A tryptophan, with its broad ring and a nitrogen able to donate a hydrogen bond, marked our site on a chalcone isomerase domain-containing protein from Shewanella. It sat on a strand, and the site continued across a charged loop to a helix.

The target sequence: MGKVLLLLLLSLSAQAADLDRLHKIGSAEMQYLFWTLYRAELYSAQPDYEASADKALKINYYRDIESDLLIEATVEQWRHLGYSDQQITSWQRHIQGLWPDVREGDSLTLWVNSQGDSYFYFGDKPLGQIQDRTFGEAFLAIWLSERTSEPELRQGLLGLRQ

The starting binder, a nanobody: EVQLVESGGGVVQPGRSLRLSCAASGFTISSGWMHWVRQAPGKGLEWIGNIWEGGNTNYNPSLKSLVTISRDDSTNTLYLQMNSLRAEDTAIYYCARSRISIRGLDALKPFGASWGKGTLVTVSS

This is the structural model for those sequences.
Amino acid sequence: MGKVLLLLLLSLSAQAADLDRLHKIGSAEMQYLFWTLYRAELYSAQPDYEASADKALKINYYRDIESDLLIEATVEQWRHLGYSDQQITSWQRHIQGLWPDVREGDSLTLWVNSQGDSYFYFGDKPLGQIQDRTFGEAFLAIWLSERTSEPELRQGLLGLRQ
Amino acid sequence: EVQLVESGGGVVQPGRSLRLSCAASGFTISSGWMHWVRQAPGKGLEWIGNIWEGGNTNYNPSLKSLVTISRDDSTNTLYLQMNSLRAEDTAIYYCARSRISIRGLDALKPFGASWGKGTLVTVSS
Repeated sequence: MGKVLLLLLLSLSAQAADLDRLHKIGSAEMQYLFWTLYRAELYSAQPDYEASADKALKINYYRDIESDLLIEATVEQWRHLGYSDQQITSWQRHIQGLWPDVREGDSLTLWVNSQGDSYFYFGDKPLGQIQDRTFGEAFLAIWLSERTSEPELRQGLLGLRQ
Repeated sequence: EVQLVESGGGVVQPGRSLRLSCAASGFTISSGWMHWVRQAPGKGLEWIGNIWEGGNTNYNPSLKSLVTISRDDSTNTLYLQMNSLRAEDTAIYYCARSRISIRGLDALKPFGASWGKGTLVTVSS
């Protein structure tokens, strides 16, 4: 009884601690008109951003936002980046019903490991794994692509602030 | 499916008061961000105010002394109380639901808000 309970507690603690091992590369705030919507932070296993290494994007929300709007915004950004409708539909299926509504002070984190598997967290709570290895780079591209709709956000996240 | 139906419009004399209703279905009104917006003939949209999940209200400063927004969670209904009506208050009045907790029309236009069809208020003698 006690040994099994202790092992389960250790397992939960180990999962929660994985994001603490990454280096913070940069941060920036997302602006919409006169409103600040969220603060994003980019993390990597390397001190400089390395796309092939473990990496994470943490979004800290300043506003309450419905999850359906978060999904629609993601889909629109994938369309902006020029992905095909077939790719976007496939990726959208993975996040449908995955994210809760967010409130001011909440965070959503994407972690992408070196094998390309993606994991979402709501605060410290795991939401699930995305087992499509094309998803993580496509999601991060919304902020990190040279074609991003938010080039100042990209510069801050990559530590390239001018 | 979200539906919003306004009622209570009509012809009213200057100086009188009027209460508009917005019956909501397809969501729980207490968990959303509800807005009143009006459009006078030939004019653009004017944001009146909102009521948020916790019951907090925000108003267009130019209208704050003339209007009160409230809701009845048991009937899933939003209200707009208007006092001391003037001819310039003649407009189509809309209720709307936003999906983001920012104020004004900024919350509505770019984010796919749900809108009612509106109710006409005419202030004339």

Both chains are numbered sequentially, without an antibody scheme. Every structure and every effect on binding came from a computer model's assessment of the interface, and none was measured. Each mutant was built on the best design so far, which I'll call the parent.

At the start, the binder's CDR3 spanned two target surfaces: a hydrophobic patch of Tyr32, Leu33, Trp35 and Leu37, and an acid-rich stretch from Arg63 to Glu72.

## I102V

The change I102V, in CDR3, was predicted to weaken binding greatly. The parent's isoleucine rested against the target's Tyr32, Trp35 and Arg63. With valine, just one carbon smaller, the model could not place the binder reliably. The extra reach of isoleucine may have been needed to fill that space.

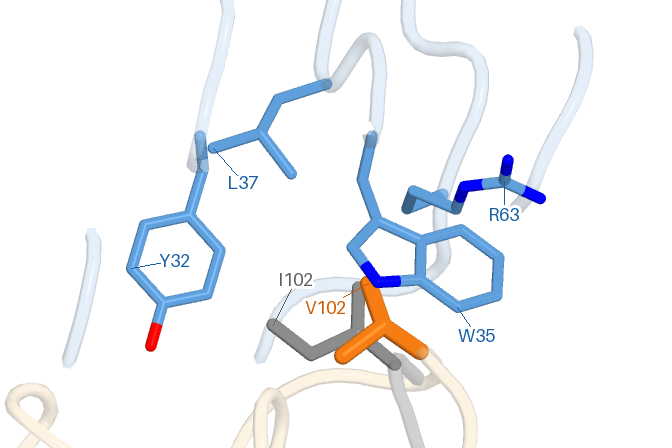
The I102V change, with the old side chain in gray, the new one in orange, and the target's Tyr32, Trp35, Leu37 and Arg63 in blue. Only one of the repeated predictions is pictured each time, with dashes for its possible hydrogen bonds; the text goes by what most predictions agree on, which may be fewer bonds.

## R97S/D106Q

The CDR3 mutant R97S/D106Q ranked far worse. In the parent, Arg97 formed a salt bridge with the target's Glu66, while Asp106 touched the target's Leu33 and hydrogen-bonded to its Trp35. The mutant gave no trustworthy binding arrangement, and either change, or both, could have been responsible.

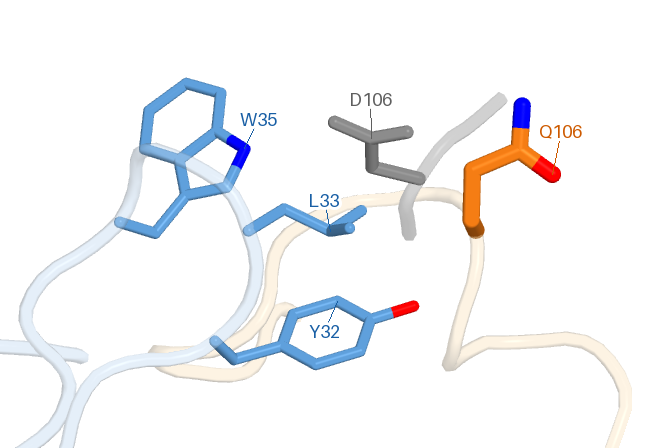
D106Q laid onto the parent's pose, beside the target's Tyr32, Leu33 and Trp35.

## R99K/S101G

R99K/S101G, also in CDR3, came out far behind in the prediction. The parent's Arg99 and Ser101 made main-chain hydrogen bonds with the target's Glu66 and Asp64, respectively, and Arg99 also reached Glu72 on the target's helix for a salt bridge. The mutant's placement was uncertain. Lysine is shorter than arginine and glycine loosens a backbone, so either might have disturbed this pairing.

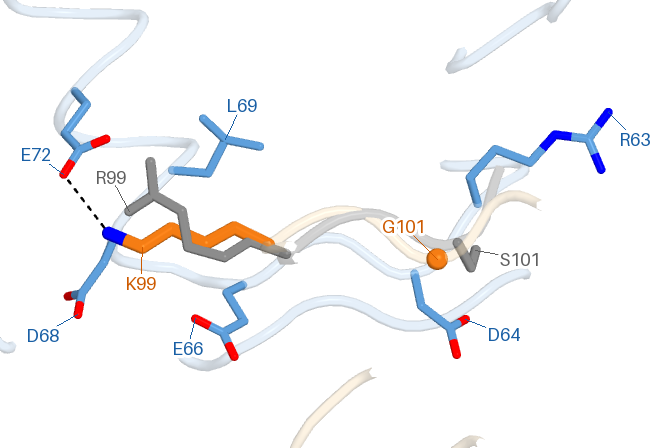
R99K/S101G with the target's Arg63, Asp64, Glu66, Asp68, Leu69 and Glu72.

## S98D

With S98D, predicted affinity was much lower. This CDR3 serine had only grazed the target's Glu66, yet the aspartate left the model without a dependable complex. A negative charge so near that glutamate was probably repelled.

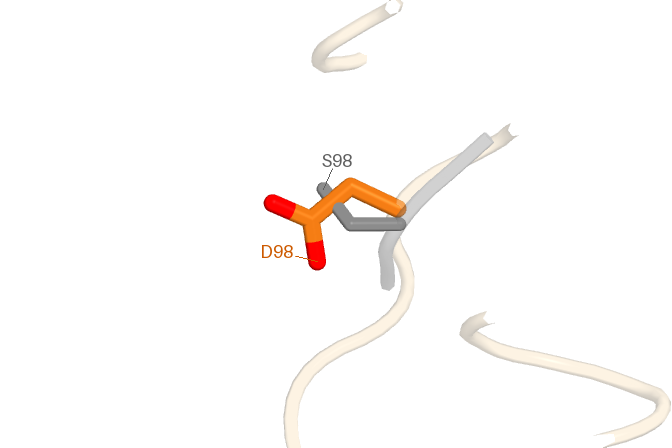
S98D laid onto the parent's pose, with no target residue near enough to draw.

## I100V

The I100V mutant was predicted to bind more weakly. The CDR3 isoleucine had nestled against the target's Leu37 and Ile65, whereas valine merely brushed its Arg63, Asp64, Ile65 and Leu69. The shorter side chain apparently left the hydrophobic packing loose.

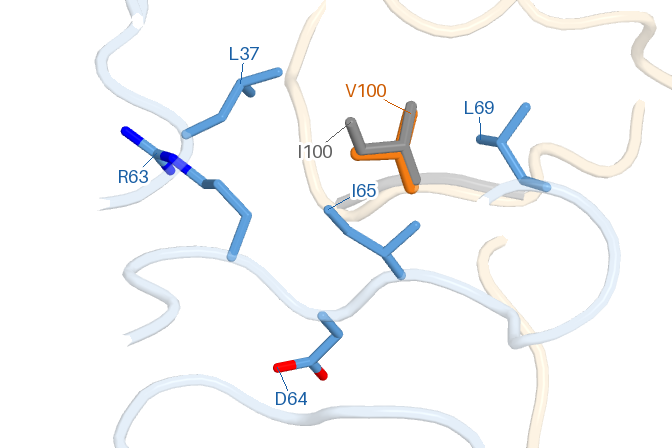
I100V among the target's Leu37, Arg63, Asp64, Ile65 and Leu69.

## W33Y/E53R

W33Y/E53R, pairing a CDR1 change with one in CDR2, was predicted to strengthen binding and became the parent. The binder's Trp33 had lain against the target's Asp64 and Glu66, and tyrosine added a hydrogen bond to Asp64.

At binder position 53, glutamate had bridged to the target's Arg103 while sitting near the like charge of Asp64. Arginine reversed this, bridging to Asp64 while lying against Arg103. Both changes plausibly suited the target's aspartate better, but neither was tried alone.

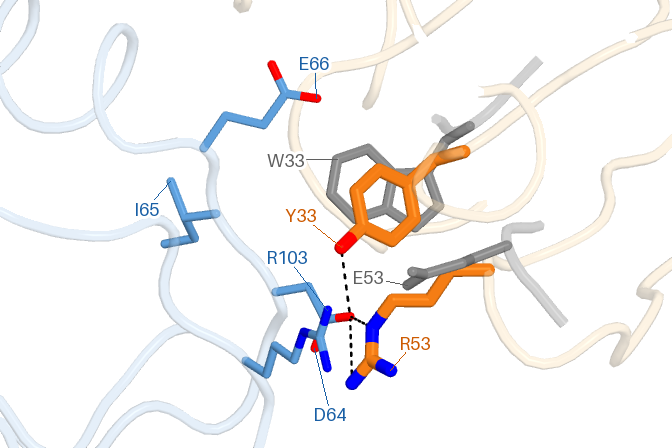
W33Y/E53R with the target's Asp64, Ile65, Glu66 and Arg103.

## S101N

S101N ranked about the same, so the parent stayed. Like serine, asparagine lay against the target's Asp64 and hydrogen-bonded to its backbone. Either small, neutral, polar side chain seemed able to do this job.

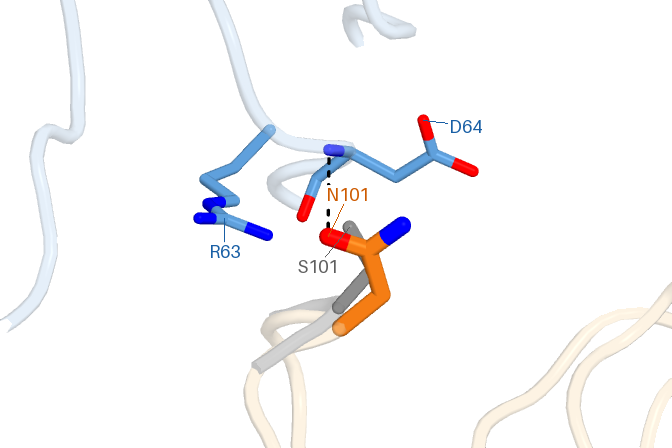
S101N beside the target's Arg63 and Asp64.

## D106F

D106F was predicted to weaken binding sharply. Phenylalanine contacted the target's Leu33 and Trp35 but could not keep aspartate's hydrogen bond to that tryptophan. The binder shifted, and its own Arg103 lost contact with Trp35. Despite the hydrophobic neighbours, a bulky ring seemed to fit poorly here.

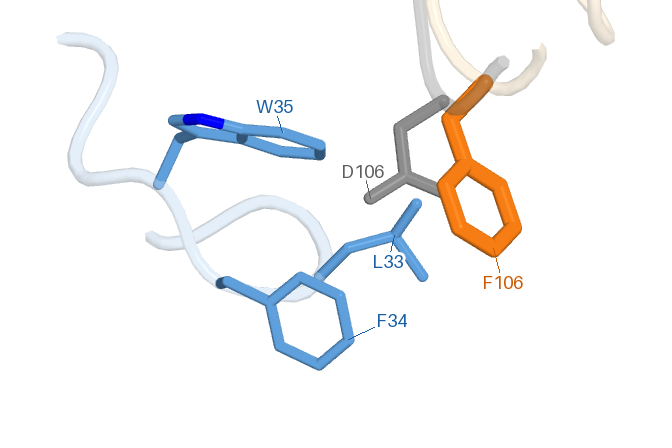
D106F with the target's Leu33, Phe34 and Trp35.

## F111T

The F111T mutant ranked far worse. Late in CDR3, phenylalanine had leaned on the target's Tyr32 and Leu69, linking the hydrophobic patch to the helix. Threonine made no lasting contact and was presumably too small to span that gap.

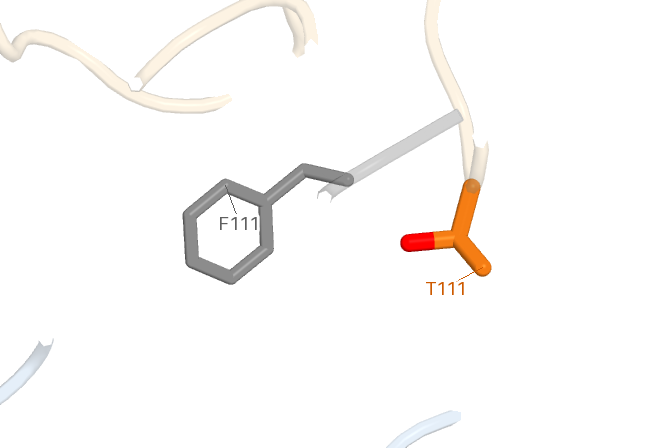
F111T with the old binder laid onto the new pose, and no target residue near enough to draw.

## S101D

For S101D, predicted affinity was much lower. The new aspartate kept the hydrogen bonds to the target's Asp64 and also touched its Arg63, but it brought a negative charge close to Asp64. Because the similarly sized asparagine had been tolerated, repulsion was the likely cause.

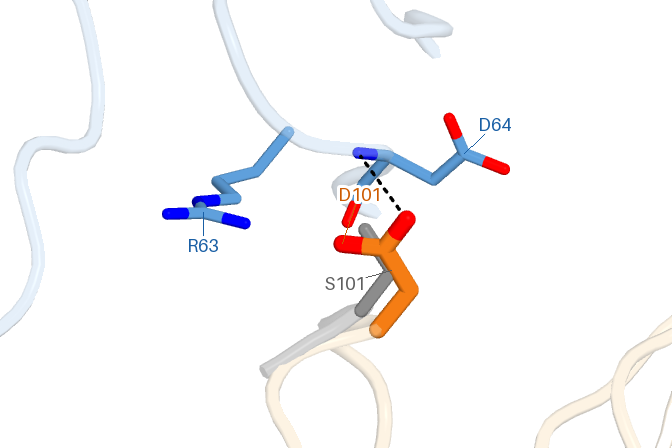
S101D beside the target's Arg63 and Asp64.

## D106L

D106L came out far behind in the prediction. Leucine met the target's Leu33 and Trp35 without aspartate's hydrogen bond. Nearby, the binder's Ile102 let go of the target's Arg63, and the binder's Arg103 left Trp35. In CDR2, Arg53 traded contact with the target's Arg103 for a salt bridge to the target's Asp101. As with phenylalanine, a larger, nonpolar residue appeared to unsettle its surroundings.

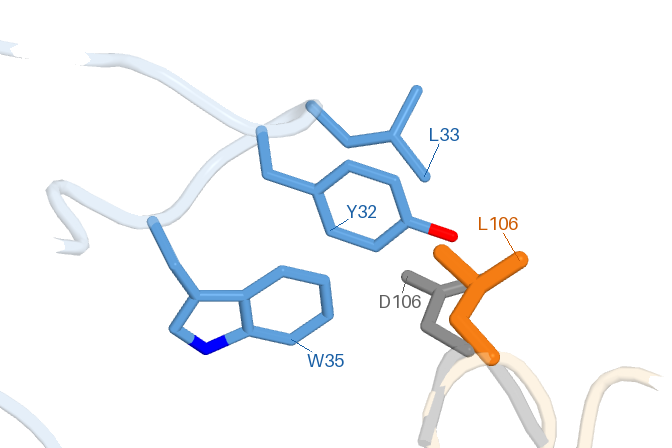
D106L with the target's Tyr32, Leu33 and Trp35.

## R103P

The CDR3 mutant R103P was predicted to bind more tightly and was carried forward. Proline rested on the target's Trp35, as arginine had. The binder's Ser101 gained a backbone hydrogen bond to the target's Arg63, while Ile102 lost contact with the target's Tyr32. Proline restricts the backbone, and it may have held the loop in a favorable shape.

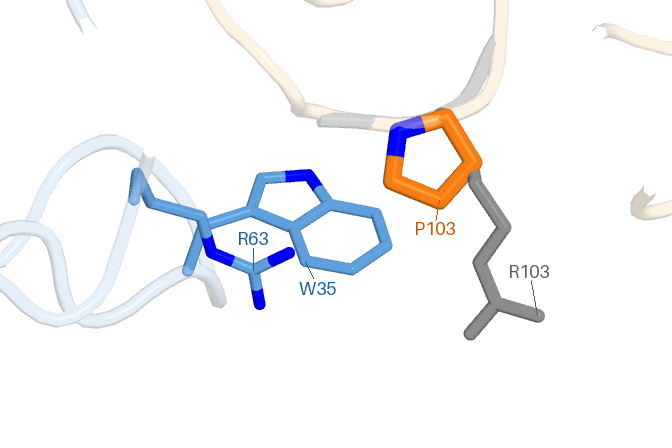
R103P beside the target's Trp35 and Arg63.

## R53K/D106I

R53K/D106I ranked far worse than the new parent. Lysine kept the salt bridge to the target's Asp64 but no longer lay against its Arg103. Isoleucine touched the target's Tyr32 and Leu33 without hydrogen-bonding to Trp35, and the binder's Tyr33 came away from the target's Glu66. The earlier single changes at 106 made isoleucine the likelier cause, though lysine could have contributed.

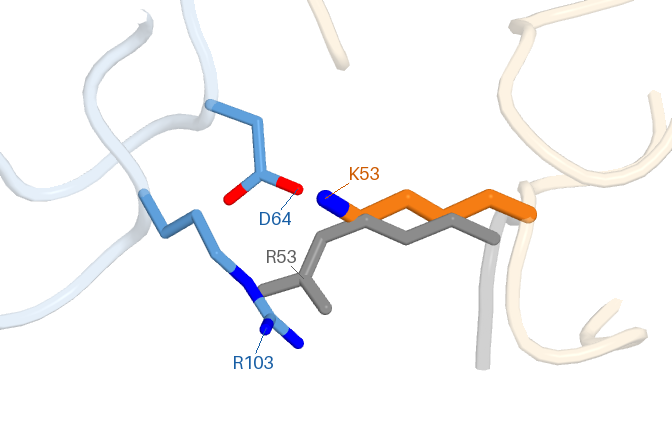
R53K with the target's Asp64 and Arg103.

## S101D with Pro103

On the proline-bearing parent, S101D was again predicted to weaken binding greatly. Aspartate still touched the target's Arg63, but the backbone hydrogen bond to it was gone, and the like charge near the target's Asp64 returned. The binder's Ile102 regained the target's Tyr32, evidently without offsetting the cost.

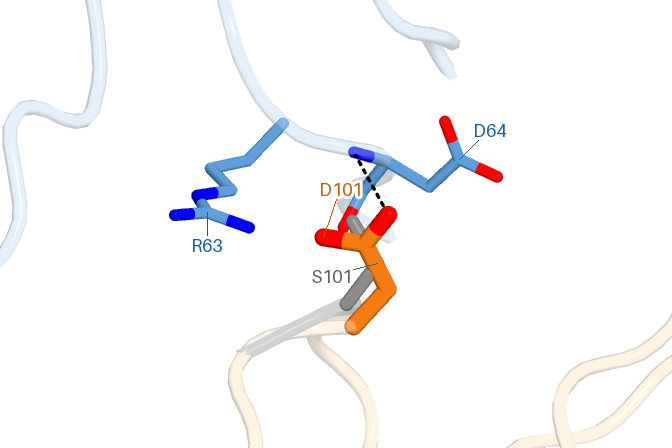
S101D with the target's Arg63 and Asp64.

## S101N with Pro103

On that same parent, S101N came out about level in the prediction and was not kept. Asparagine preserved serine's bonds to the target's Arg63 and Asp64, and Ile102 again reached the target's Tyr32. On both parents, then, charge seemed to matter more here than a modest increase in size.

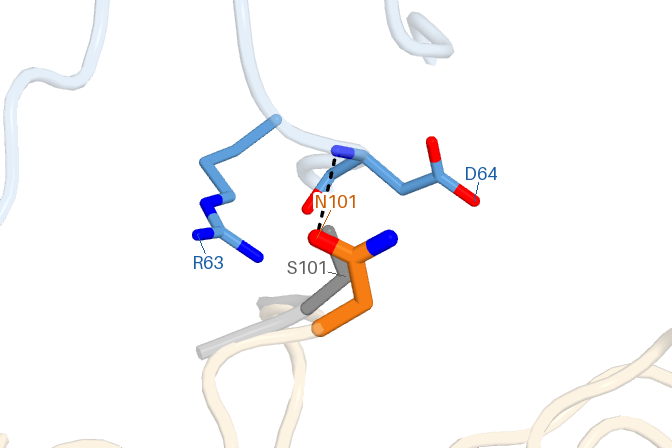
S101N with the target's Arg63 and Asp64.

## S31R

S31R, in CDR1, left predicted affinity essentially unchanged, and the parent was retained. Serine had made no consistent contact. Arginine formed salt bridges with the target's Glu66, Asp68 and Asp101 and a hydrogen bond to its Ser67. Meanwhile, the binder's Tyr33 lost the target's Glu66, and Ser101 lost its bond to the target's Arg63. Those losses, or the cost of stripping water from charged groups, may have cancelled the gains.

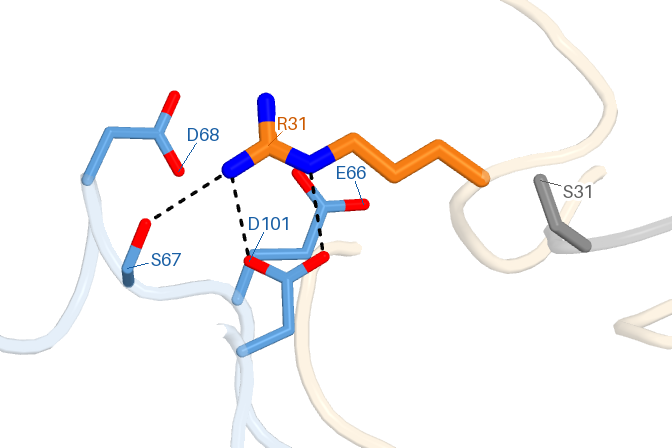
S31R among the target's Glu66, Ser67, Asp68 and Asp101.

## P110K

The CDR3 change P110K came out ahead in the prediction, giving a new parent. Lysine lay on the target's Tyr32 just as proline had, so the differences appeared elsewhere. The binder's Ile100 gained the target's Leu69, and Asp106 exchanged its hydrogen bond to the target's Trp35 for a backbone one to Tyr32. Removing proline may have let the loop settle differently. The exchange also suggested that Asp106's value went beyond its bond to Trp35.

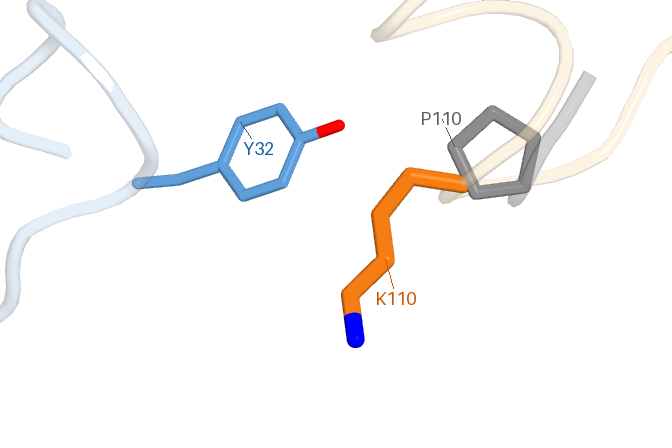
P110K beside the target's Tyr32.

## A107Y

A107Y was predicted to bind more weakly and was set aside. The CDR3 alanine had scarcely reached the target's Tyr32. Tyrosine covered the target's Tyr32, Leu33 and Trp35, hydrogen-bonding to Trp35 and the Tyr32 backbone. However, the binder's Asp106 lost its hold on Tyr32 and Leu33, so the new ring may have displaced contacts worth more than its own.

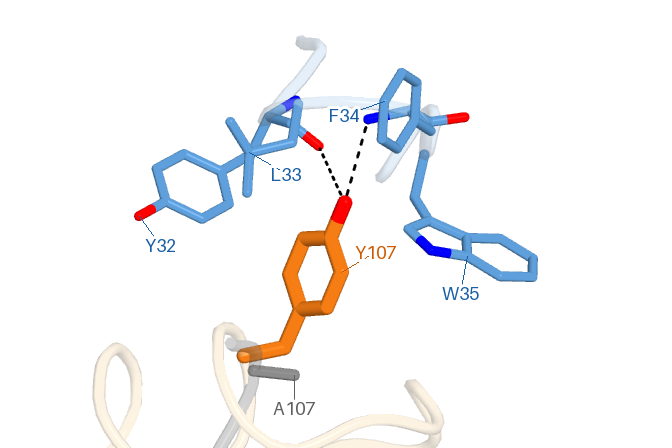
A107Y with the target's Tyr32, Leu33, Phe34 and Trp35.

## What the predictions favored

The best design overall carried W33Y/E53R/R103P/P110K. It ranked far better than the start, and its interface was modelled with confidence.

Its sequence: EVQLVESGGGVVQPGRSLRLSCAASGFTISSGYMHWVRQAPGKGLEWIGNIWRGGNTNYNPSLKSLVTISRDDSTNTLYLQMNSLRAEDTAIYYCARSRISIPGLDALKKFGASWGKGTLVTVSS

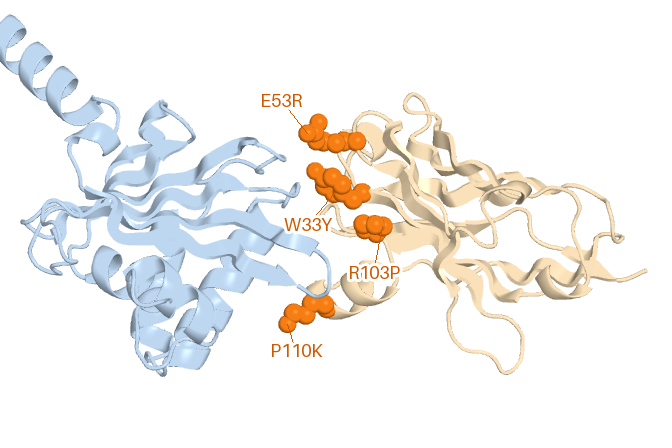
The final complex, with the target in pale blue, the binder in pale orange, and side chains that differ from the start as orange spheres.

Along the target's acidic stretch, the predictions favored positive charges and hydrogen-bond donors. The binder's Tyr33 and Arg53, tested as a pair, met Asp64, its Arg97 met Glu66, and its Arg99 met Asp68 and Glu72. The backbones of binder positions 99 and 101 paired with the target's loop, and 101 suited a neutral serine or asparagine.

On the hydrophobic surfaces, they favored full-length isoleucines at binder positions 100 and 102, proline at 103 against the target's Trp35, and Lys110 and Phe111 against its Tyr32. Binder position 106 did best as a small, polar aspartate.

The predictions argued against acids at binder positions 98 and 101, smaller side chains at 100, 102 and 111, large hydrophobic ones at 106, and a bulky ring at 107. New contacts at 31 and 107 came with the loss of existing ones, and brought no predicted gain.